# Tuning a minibinder against a cysteine-rich CPCC domain protein

The target, a cysteine-rich CPCC domain-containing protein from Alphaproteobacteria (possibly a single domain of it): MDQFLFACPCCQFPTLSERGSYDICTICWWEDDGQDNETANQVWGGPNGPYSLARARTNFKRHGHMYDVGKGIDVVENPSRARKELLRYVDSVESAAKIELELLFRLLEKERLSR

The starting design, a 73-residue helical minibinder: SAFEKWFEENSKNAKKIISSVKSEEELEEIREKLEEEGKRVLLASGYTENAFPVVGFLVSLVIDRTLDELAAQ

Structure prediction before any mutation:
Amino acid sequence: MDQFLFACPCCQFPTLSERGSYDICTICWWEDDGQDNETANQVWGGPNGPYSLARARTNFKRHGHMYDVGKGIDVVENPSRARKELLRYVDSVESAAKIELELLFRLLEKERLSR
Amino acid sequence: SAFEKWFEENSKNAKKIISSVKSEEELEEIREKLEEEGKRVLLASGYTENAFPVVGFLVSLVIDRTLDELAAQ
Repeated sequence: MDQFLFACPCCQFPTLSERGSYDICTICWWEDDGQDNETANQVWGGPNGPYSLARARTNFKRHGHMYDVGKGIDVVENPSRARKELLRYVDSVESAAKIELELLFRLLEKERLSR
Repeated sequence: SAFEKWFEENSKNAKKIISSVKSEEELEEIREKLEEEGKRVLLASGYTENAFPVVGFLVSLVIDRTLDELAAQ
């Protein structure tokens, strides 16, 4: 089982090598400029343009990336099969309140390798 | 596993735990407590520290869903 990374403040997936280093989350495409809960309603205007963290979080919950519908780059607007499977499983975990850890680990790895 | 049972129990009880929270500081204390507890249970289930970020991910998932449910009431 490989080392997992730090959680993205937008989607919570463990995709960042460290917090606040302008890494782009490969799941939701939020670029981590150091924003977090305390500043989530602010628009910082940097790499994330007109999007606040709060808006990005809402967008992710609704359609799986930080951008408004249809405004994202191709990789997030046309997700891989592995990404769709991962996100679908995570949605089911939320609704069922049950987790199969080995399945989650496999889906995370499969999505990472599909990039 | 013991972690999977722990997760299910805390997911079912999350509304009760969070409904009395009055501040962002109290919510963060609850998050930290759940993460510490989850890490201990994860280790007891035979996993290593390499999986700790997944505990954080899952705890945040439960908290966010619970806040959404409470806001919808």

The site centres on a stretch of the target that runs from a helix (Val90, Val93, Glu94) through a loop (Ala97, Lys98, Ile99) into another helix (Leu101, Glu102, Leu104, Phe105). It extends to the target's Lys61 and to loop residues near its N-terminus, including Met1, Leu5, Gln12, Phe13 and Pro14. The starting binder meets this surface with helix 1, helix 3 and the loop residue Tyr47.

All structures and effects on binding described here come from a computer model, and none has been measured.

## 1. Glu49→Val + Ala51→Asp

What happens when the start of helix 3 loses one acidic side chain and gains another? The binder's Glu49 has no lasting contact with the target, while Ala51 rests against target Met1.

Predicted binding is improved, and this mutant becomes the best design so far. Val49 makes no steady contact either, but Asp51 lies against target Phe105. Binder Pro53 picks up target Pro14, and binder Leu61 lets go of target Glu94. Helix 3 may have settled a little differently, though neither replacement can be credited alone.

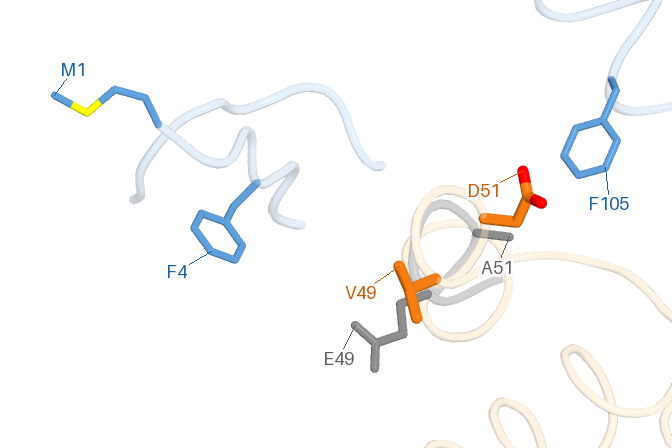
Ala51→Asp and Glu49→Val, with old side chains in gray, new ones in orange, and target Met1, Phe4 and Phe105 in blue. Throughout, dashed lines are the polar contacts of just the one model drawn; the text follows the consensus of the predictions, so the two can differ.

## 2. Ala14→Gly + Thr66→Ala

Does it matter if two residues outside the interface shrink? Neither Ala14 in helix 1 nor Thr66 in helix 3 keeps in touch with the target.

The mutant is expected to be a much weaker binder and is dropped. The new residues make no steady target contact, so contacts do not explain the loss. Glycine favors a flexible backbone and may destabilize helix 1.

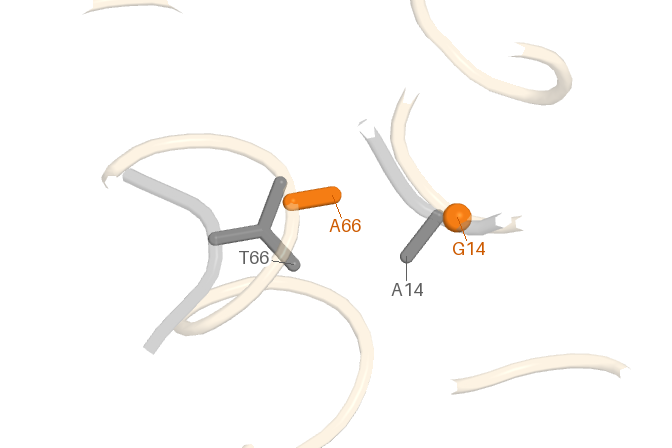
Ala14→Gly and Thr66→Ala, with no target residue near enough to draw.

## 3. Phe57→Leu + Thr66→Ala

What if Thr66→Ala is paired with a smaller hydrophobic residue at position 57? The binder's Phe57, in helix 3, lies across target Gln12, Phe13, Pro14 and Val90, while Thr66 is outside the interface.

The pair is predicted to be advantageous, and both replacements are carried forward. Leu57 keeps only target Gln12 and Phe13, and Ala66 stays clear. Binder Leu61 now reaches target Val93 and Glu94, and binder Asp64 forms a salt bridge with target Lys61. The binder's Pro53 and Ser60 lose target Pro14 and Gln12, respectively.

Removing the ring may let the later turns of helix 3 sit closer, although that replacement is not tested alone. Since Ala66 is acceptable here, Gly14 is the likelier culprit in mutant 2.

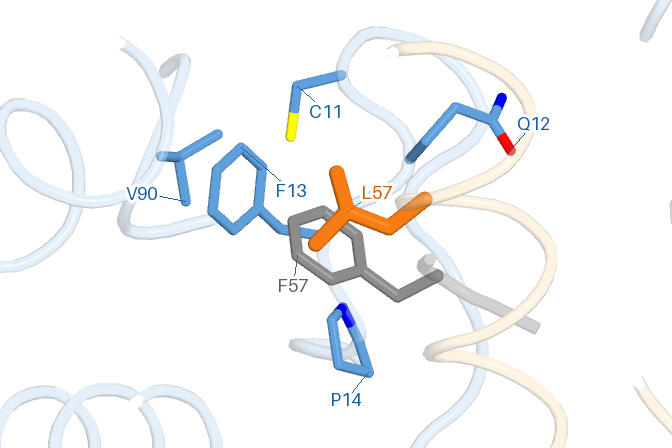
Phe57→Leu beside target Cys11, Gln12, Phe13, Pro14 and Val90.

## 4. Leu42→Lys + Tyr47→Asp

How do charged residues fare beside the target's Leu101? The binder's Leu42, in helix 2, just grazes it. Binder Tyr47 covers target Leu101 and Phe105 and hydrogen-bonds to target Glu102.

Predicted binding is sharply reduced, and mutant 3 remains the best design so far. The model cannot place this binder reliably. Aspartate probably leaves the hydrophobic patch uncovered and brings a negative charge near target Glu102, and the lysine may add to the harm.

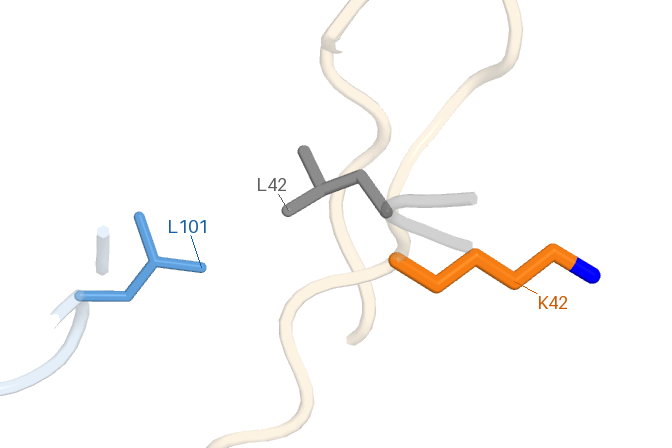
Leu42→Lys near target Leu101, overlaid on the earlier design's pose.

## 5. Leu61→His + Asp68→Glu

What comes of a polar ring and a longer acid in helix 3? The binder's Leu61 nestles against target Val90, Val93 and Glu94, while its Asp68 sits near the like charge of that same glutamate.

The combination is predicted to be very damaging and is set aside. No dependable complex emerges, but histidine seems a poor partner for valines, and glutamate would preserve any repulsion at position 68.

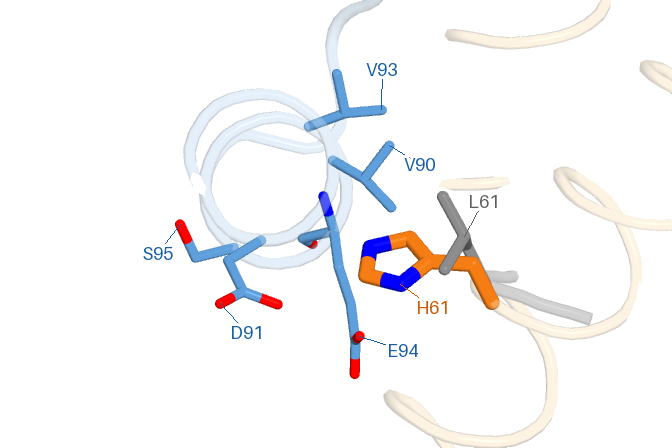
Leu61→His on the earlier design's pose, with target Val90, Val93 and Glu94.

## 6. Phe7→Trp + Arg65→Met

What follows from enlarging a ring in helix 1 and removing a charge in helix 3? The binder's Phe7 sits among target Val93, Ala97, Lys98 and Ile99. Its Arg65 hydrogen-bonds to the backbone of target Glu94 and leans on target Ala97.

A far weaker binder is expected, so neither replacement is kept. The new contacts are uncertain. Tryptophan may not match the shape of the hollow, and methionine's side chain cannot donate the hydrogen bond.

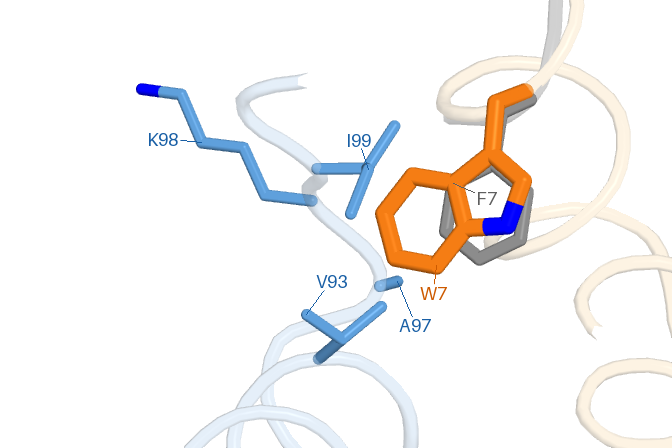
Phe7→Trp among target Val93, Ala97, Lys98 and Ile99, superimposed on the earlier design's pose.

## 7. Phe7→Met

How does a flexible hydrophobic chain compare with the ring? Only the binder's Phe7 changes, in its seat against target Val93 and the Ala97–Ile99 loop.

Predicted binding is greatly reduced, and phenylalanine stays. The model finds no convincing way to dock the mutant. This single replacement suggests that hydrophobicity is not enough here and that the flat, rigid shape of the phenyl ring matters.

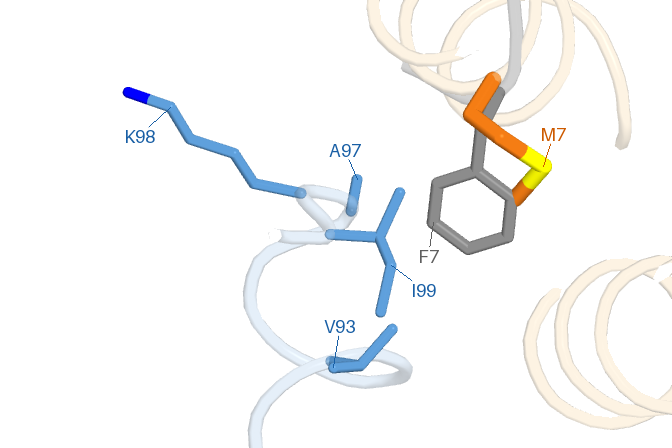
Phe7→Met on the earlier design's pose, with target Val93, Ala97, Lys98 and Ile99.

## 8. Asp64→Glu + Arg65→Val

What happens when neighboring charged residues in helix 3 change together? Binder Asp64 forms a salt bridge with target Lys61, and binder Arg65 engages the target's Glu94 backbone and Ala97.

These replacements are predicted to be highly damaging and are discarded. With the binder's position unresolved, the reasons are inferred. Valine lacks arginine's reach and hydrogen-bond donors and suits a helix less well, while glutamate's extra length could misalign the salt bridge.

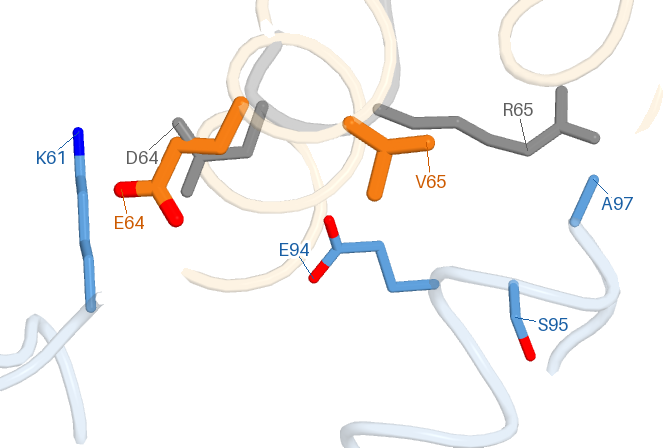
Arg65→Val and Asp64→Glu, overlaid on the earlier design's pose near target Lys61, Glu94, Ser95 and Ala97.

## 9. Glu8→Asn + Tyr47→Val

What does a small hydrophobic residue do in the binder's loop, alongside a neutral one in helix 1? Tyr47 contacts target Leu101, Glu102 and Phe105, whereas Glu8 only brushes target Ala97 and Lys98.

The mutant is expected to be a much weaker binder, leaving mutant 3 in place. Its interface cannot be modelled with confidence. Valine would give up both the ring's broad surface and the hydrogen bond, though Asn8 may share the blame.

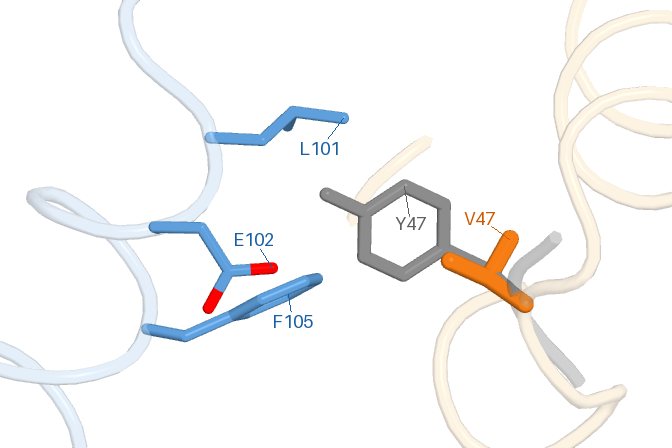
Tyr47→Val facing target Leu101, Glu102 and Phe105, in the earlier design's pose.

## 10. Glu4→Lys + Leu58→Phe

How does the surface around target Ile99 respond to a reversed charge and added bulk? The binder's Glu4, in helix 1, touches it and hydrogen-bonds to the backbone of target Leu101. Binder Leu58, in helix 3, fits against target Ile99 and Leu104.

Predicted binding is severely reduced, and the pair is rejected. No reliable arrangement is found. Lysine's side chain cannot accept a hydrogen bond from a backbone NH as glutamate can, and phenylalanine may crowd the space that leucine fills.

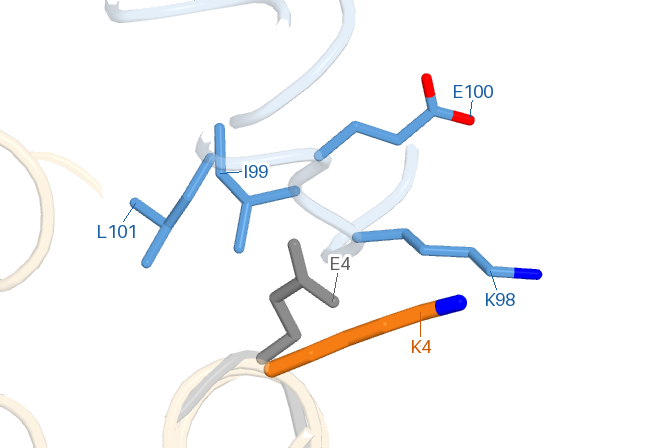
Glu4→Lys laid over the earlier design's pose, beside target Lys98, Ile99, Glu100 and Leu101.

## 11. Glu8→Gln + Tyr47→Phe

What is the effect of keeping the shapes but altering the polar groups? Binder Glu8 skims target Ala97 and Lys98. Binder Tyr47 rests on target Leu101 and Phe105 and offers its hydroxyl to target Glu102.

The change is predicted to be very damaging and is not adopted. The model is unsure where the binder sits. Because the ring survives, the lost hydrogen bond is a plausible cause, but its effect cannot be separated from the loss of charge at position 8.

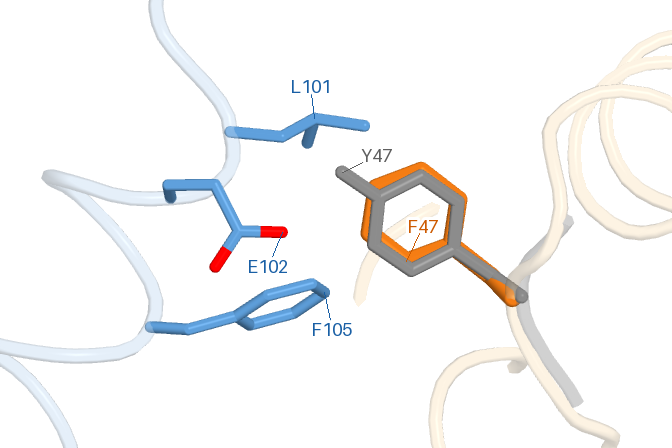
Tyr47→Phe with target Leu101, Glu102 and Phe105, shown on the earlier design's pose.

## 12. Val54→Ala + Leu57→Phe

What if position 57 regains its ring while the residue a turn earlier is trimmed? In helix 3, Val54 meets target Phe105, and Leu57 meets target Gln12 and Phe13.

A much weaker binder is expected, so valine and leucine both stay. The predicted complex is too uncertain to show new contacts. Alanine may leave a gap beside target Phe105, and the ring may undo the fit reached in mutant 3.

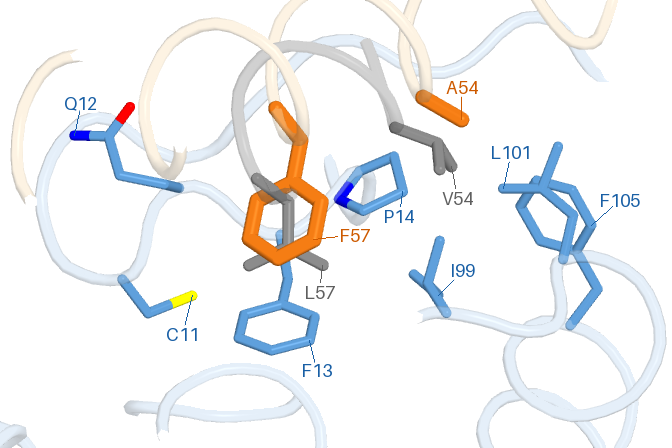
Leu57→Phe and Val54→Ala, with target residues including Gln12, Phe13, Pro14 and Phe105.

## 13. Glu4→Arg + Phe7→Ile

How does helix 1 perform with a new basic residue and a branched one? Its Glu4 contacts target Ile99 and the backbone of target Leu101, and its Phe7 lies between target Val93 and the Ala97–Ile99 loop.

Predicted binding is reduced by a wide margin, and the mutant is abandoned. It has no well-defined position on the target. Echoing mutants 7 and 10, it removes both the phenyl ring and a hydrogen-bond acceptor, and either loss could be responsible.

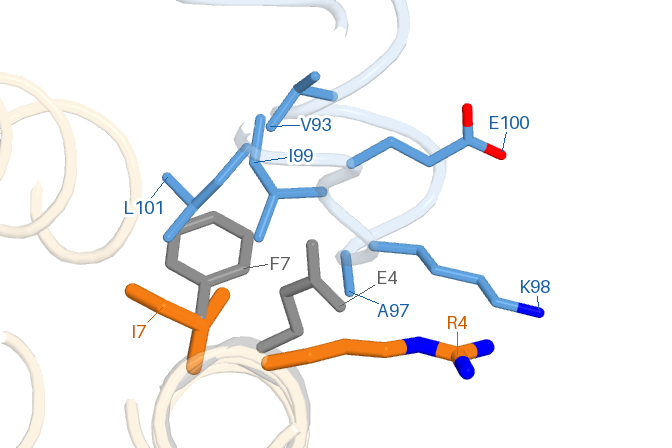
Phe7→Ile and Glu4→Arg on the earlier design's pose, with target Val93 and Ala97 through Leu101.

## 14. Val49→Gly + Leu58→Ala

What results from cutting back two hydrophobic side chains in helix 3? Val49 makes only glancing contact with target Phe4, while Leu58 presses against target Ile99 and Leu104.

The pair is predicted to be severely damaging and goes no further. The model gives no trustworthy interface. Alanine probably leaves a cavity between the proteins, and glycine may loosen the start of the helix.

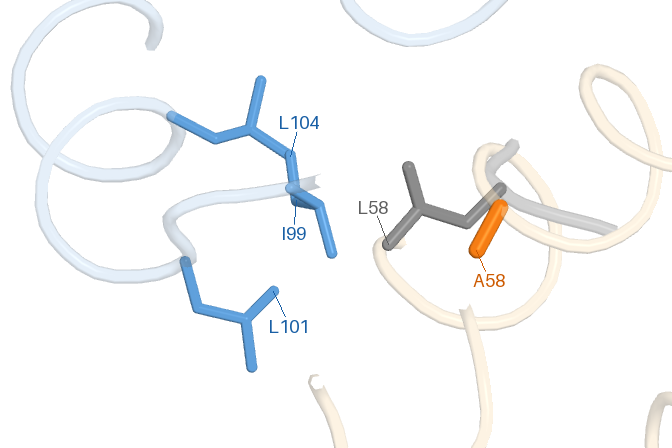
Leu58→Ala near target Ile99, Leu101 and Leu104, superimposed on the earlier design's pose.

## 15. Asn50→His + Leu57→Met

How do histidine and methionine suit the target's N-terminal region? Binder Asn50, early in helix 3, lightly touches target Met1, Gln3 and Phe4. Binder Leu57 sits on target Gln12 and Phe13.

This mutant is expected to be a far weaker binder, and mutant 3 is still the best design so far. New contacts cannot be assigned. Histidine may be too bulky beside the target's first residues, or flexible methionine may fit less snugly than leucine.

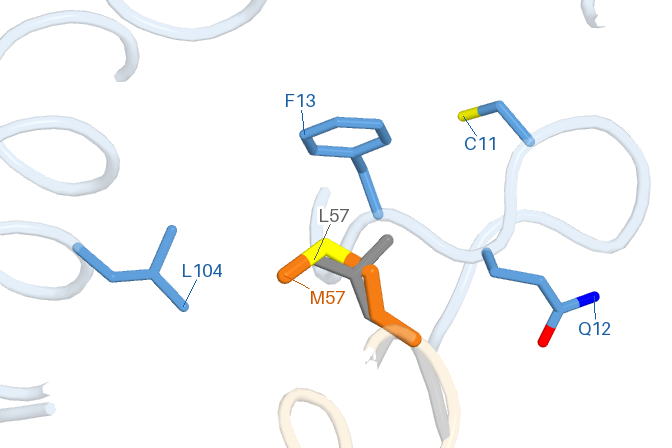
Leu57→Met in the earlier design's pose, beside target Cys11, Gln12, Phe13 and Leu104.

## 16. Ala2→Lys

Does a positive charge at the beginning of helix 1 make a difference? The binder's Ala2 has no persistent contact with the target.

Predicted binding is greatly reduced, so alanine is retained. The model no longer settles on a bound arrangement, and the contacts offer no explanation.

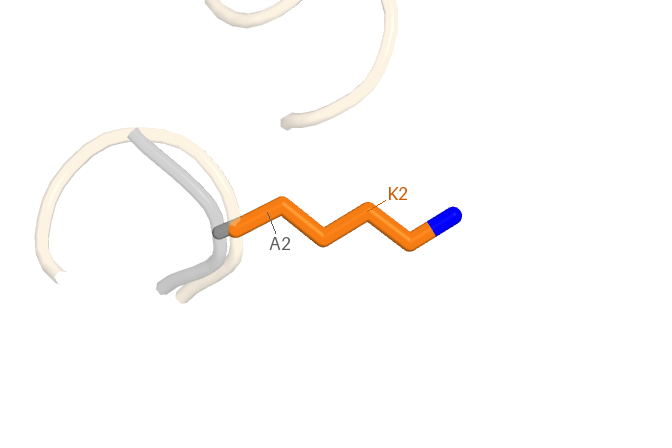
Ala2→Lys overlaid on the earlier design's pose, with no target residue close enough to show.

## 17. Phe52→Val

What happens when a large ring early in helix 3 gives way to valine? The binder's Phe52 does not steadily touch the target.

The replacement is predicted to be advantageous, and this mutant becomes the best design so far. Val52 also stays out of the interface, but nearby Asn50 now lies against target Met1 and Gln3 and hydrogen-bonds to the backbone of target Phe4. The benefit appears indirect: a smaller side chain may let this end of the helix settle against the target's N-terminus.

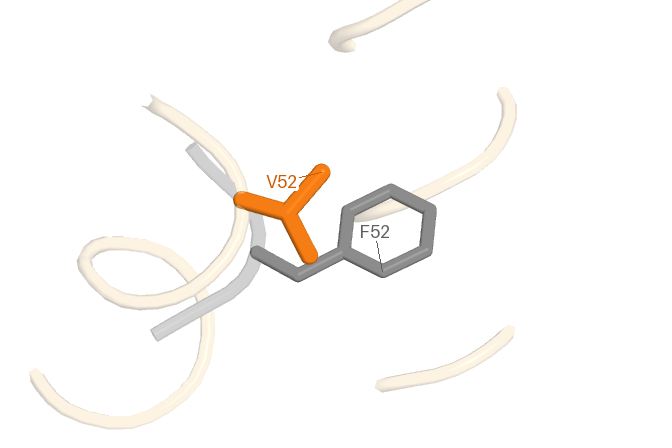
Phe52→Val, with no target residue within drawing distance.

## 18. Leu42→Glu + Asp64→Phe

What if helix 2 gains an acid while helix 3 trades one for a ring? Binder Leu42 scarcely reaches target Leu101. Binder Asp64 pairs with target Lys61 but also lies near the negative charge of target Glu94.

A much weaker binder is expected, and mutant 17 stands. The binding geometry is unresolved. Phenylalanine cannot keep the salt bridge, and a charge at position 42 may disturb hydrophobic packing, perhaps within the binder itself.

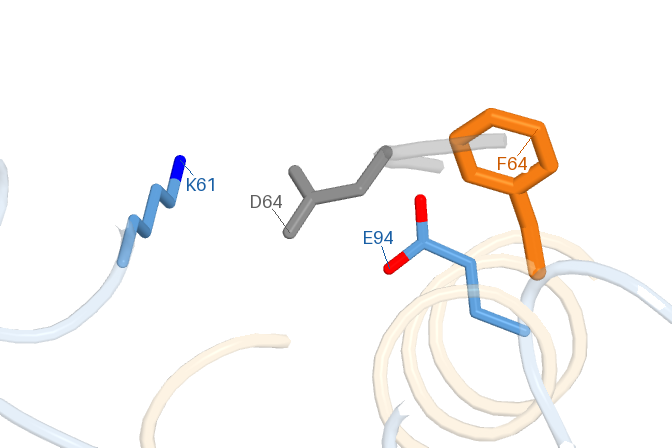
Asp64→Phe with target Lys61 and Glu94, placed on the earlier design's pose.

## 19. Leu61→Val + Arg65→Lys

How do shorter side chains of the same kinds behave in helix 3? Leu61 contacts target Val90, Val93 and Glu94. Arg65 hydrogen-bonds to the target backbone at Glu94 and Ser95 and rests on target Ala97.

Predicted binding is essentially unchanged, and mutant 17 is kept. Val61 touches only target Glu94, while Lys65 lies along that residue and preserves the bond to its backbone. The binder's Lys12 and Pro53 lose target Ala97 and Leu5, respectively, but its Asp64 is no longer close to target Glu94. The retained hydrogen bond and eased repulsion may offset the lost packing.

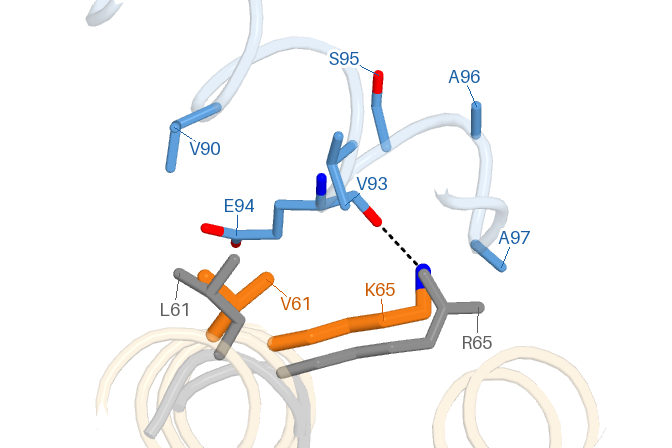
Arg65→Lys and Leu61→Val beside target Val90, Val93, Glu94, Ser95 and Ala97.

## The final design

The best design overall is mutant 17, which carries Glu49→Val + Ala51→Asp + Phe52→Val + Phe57→Leu + Thr66→Ala. It is expected to be a much stronger binder than the starting design, and its interface is modelled with confidence.

Its sequence: SAFEKWFEENSKNAKKIISSVKSEEELEEIREKLEEEGKRVLLASGYTVNDVPVVGLLVSLVIDRALDELAAQ

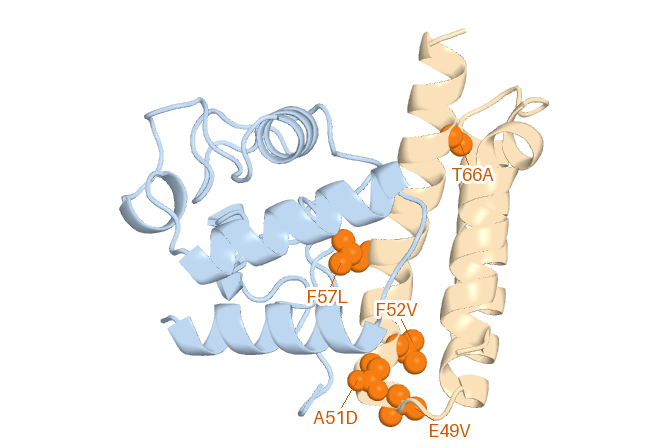
The whole final complex, with the target in pale blue, the binder in pale orange and the side chains that differ from the start as orange spheres.

## What does this target want from a binder?

The predictions favor a closely fitted hydrophobic centre. The clearest case is phenylalanine at binder position 7, against target Val93 and the Ala97–Ile99 loop. Evidence from paired replacements also supports Tyr47 over target Leu101 and Phe105, with its hydroxyl available to target Glu102. Along helix 3, the favored residues are aliphatic: Val54, Leu57, Leu58 and Leu61.

Around that centre, the predictions favor polar side chains that reach the target's backbone. These are binder Glu4 at target Leu101, binder Asn50 at target Phe4, and a long, basic donor at binder position 65 for target Glu94. Lysine there, together with valine at 61, is predicted to be tolerated. Binder Asp64 supplies a partner for target Lys61, and binder Asp51 meets target Phe105 and the backbone of target Met1.

The predictions argue against reshaping binder Phe7, replacing Tyr47, making position 4 positive, resizing Leu58, putting a polar ring at 61 or removing the donor at 65, although most of these changes come paired with another. Positions outside the interface also deserve care. Valine in place of the binder's Phe52 improves predicted binding, whereas lysine at 2, and probably glycine at 14, sharply reduce it.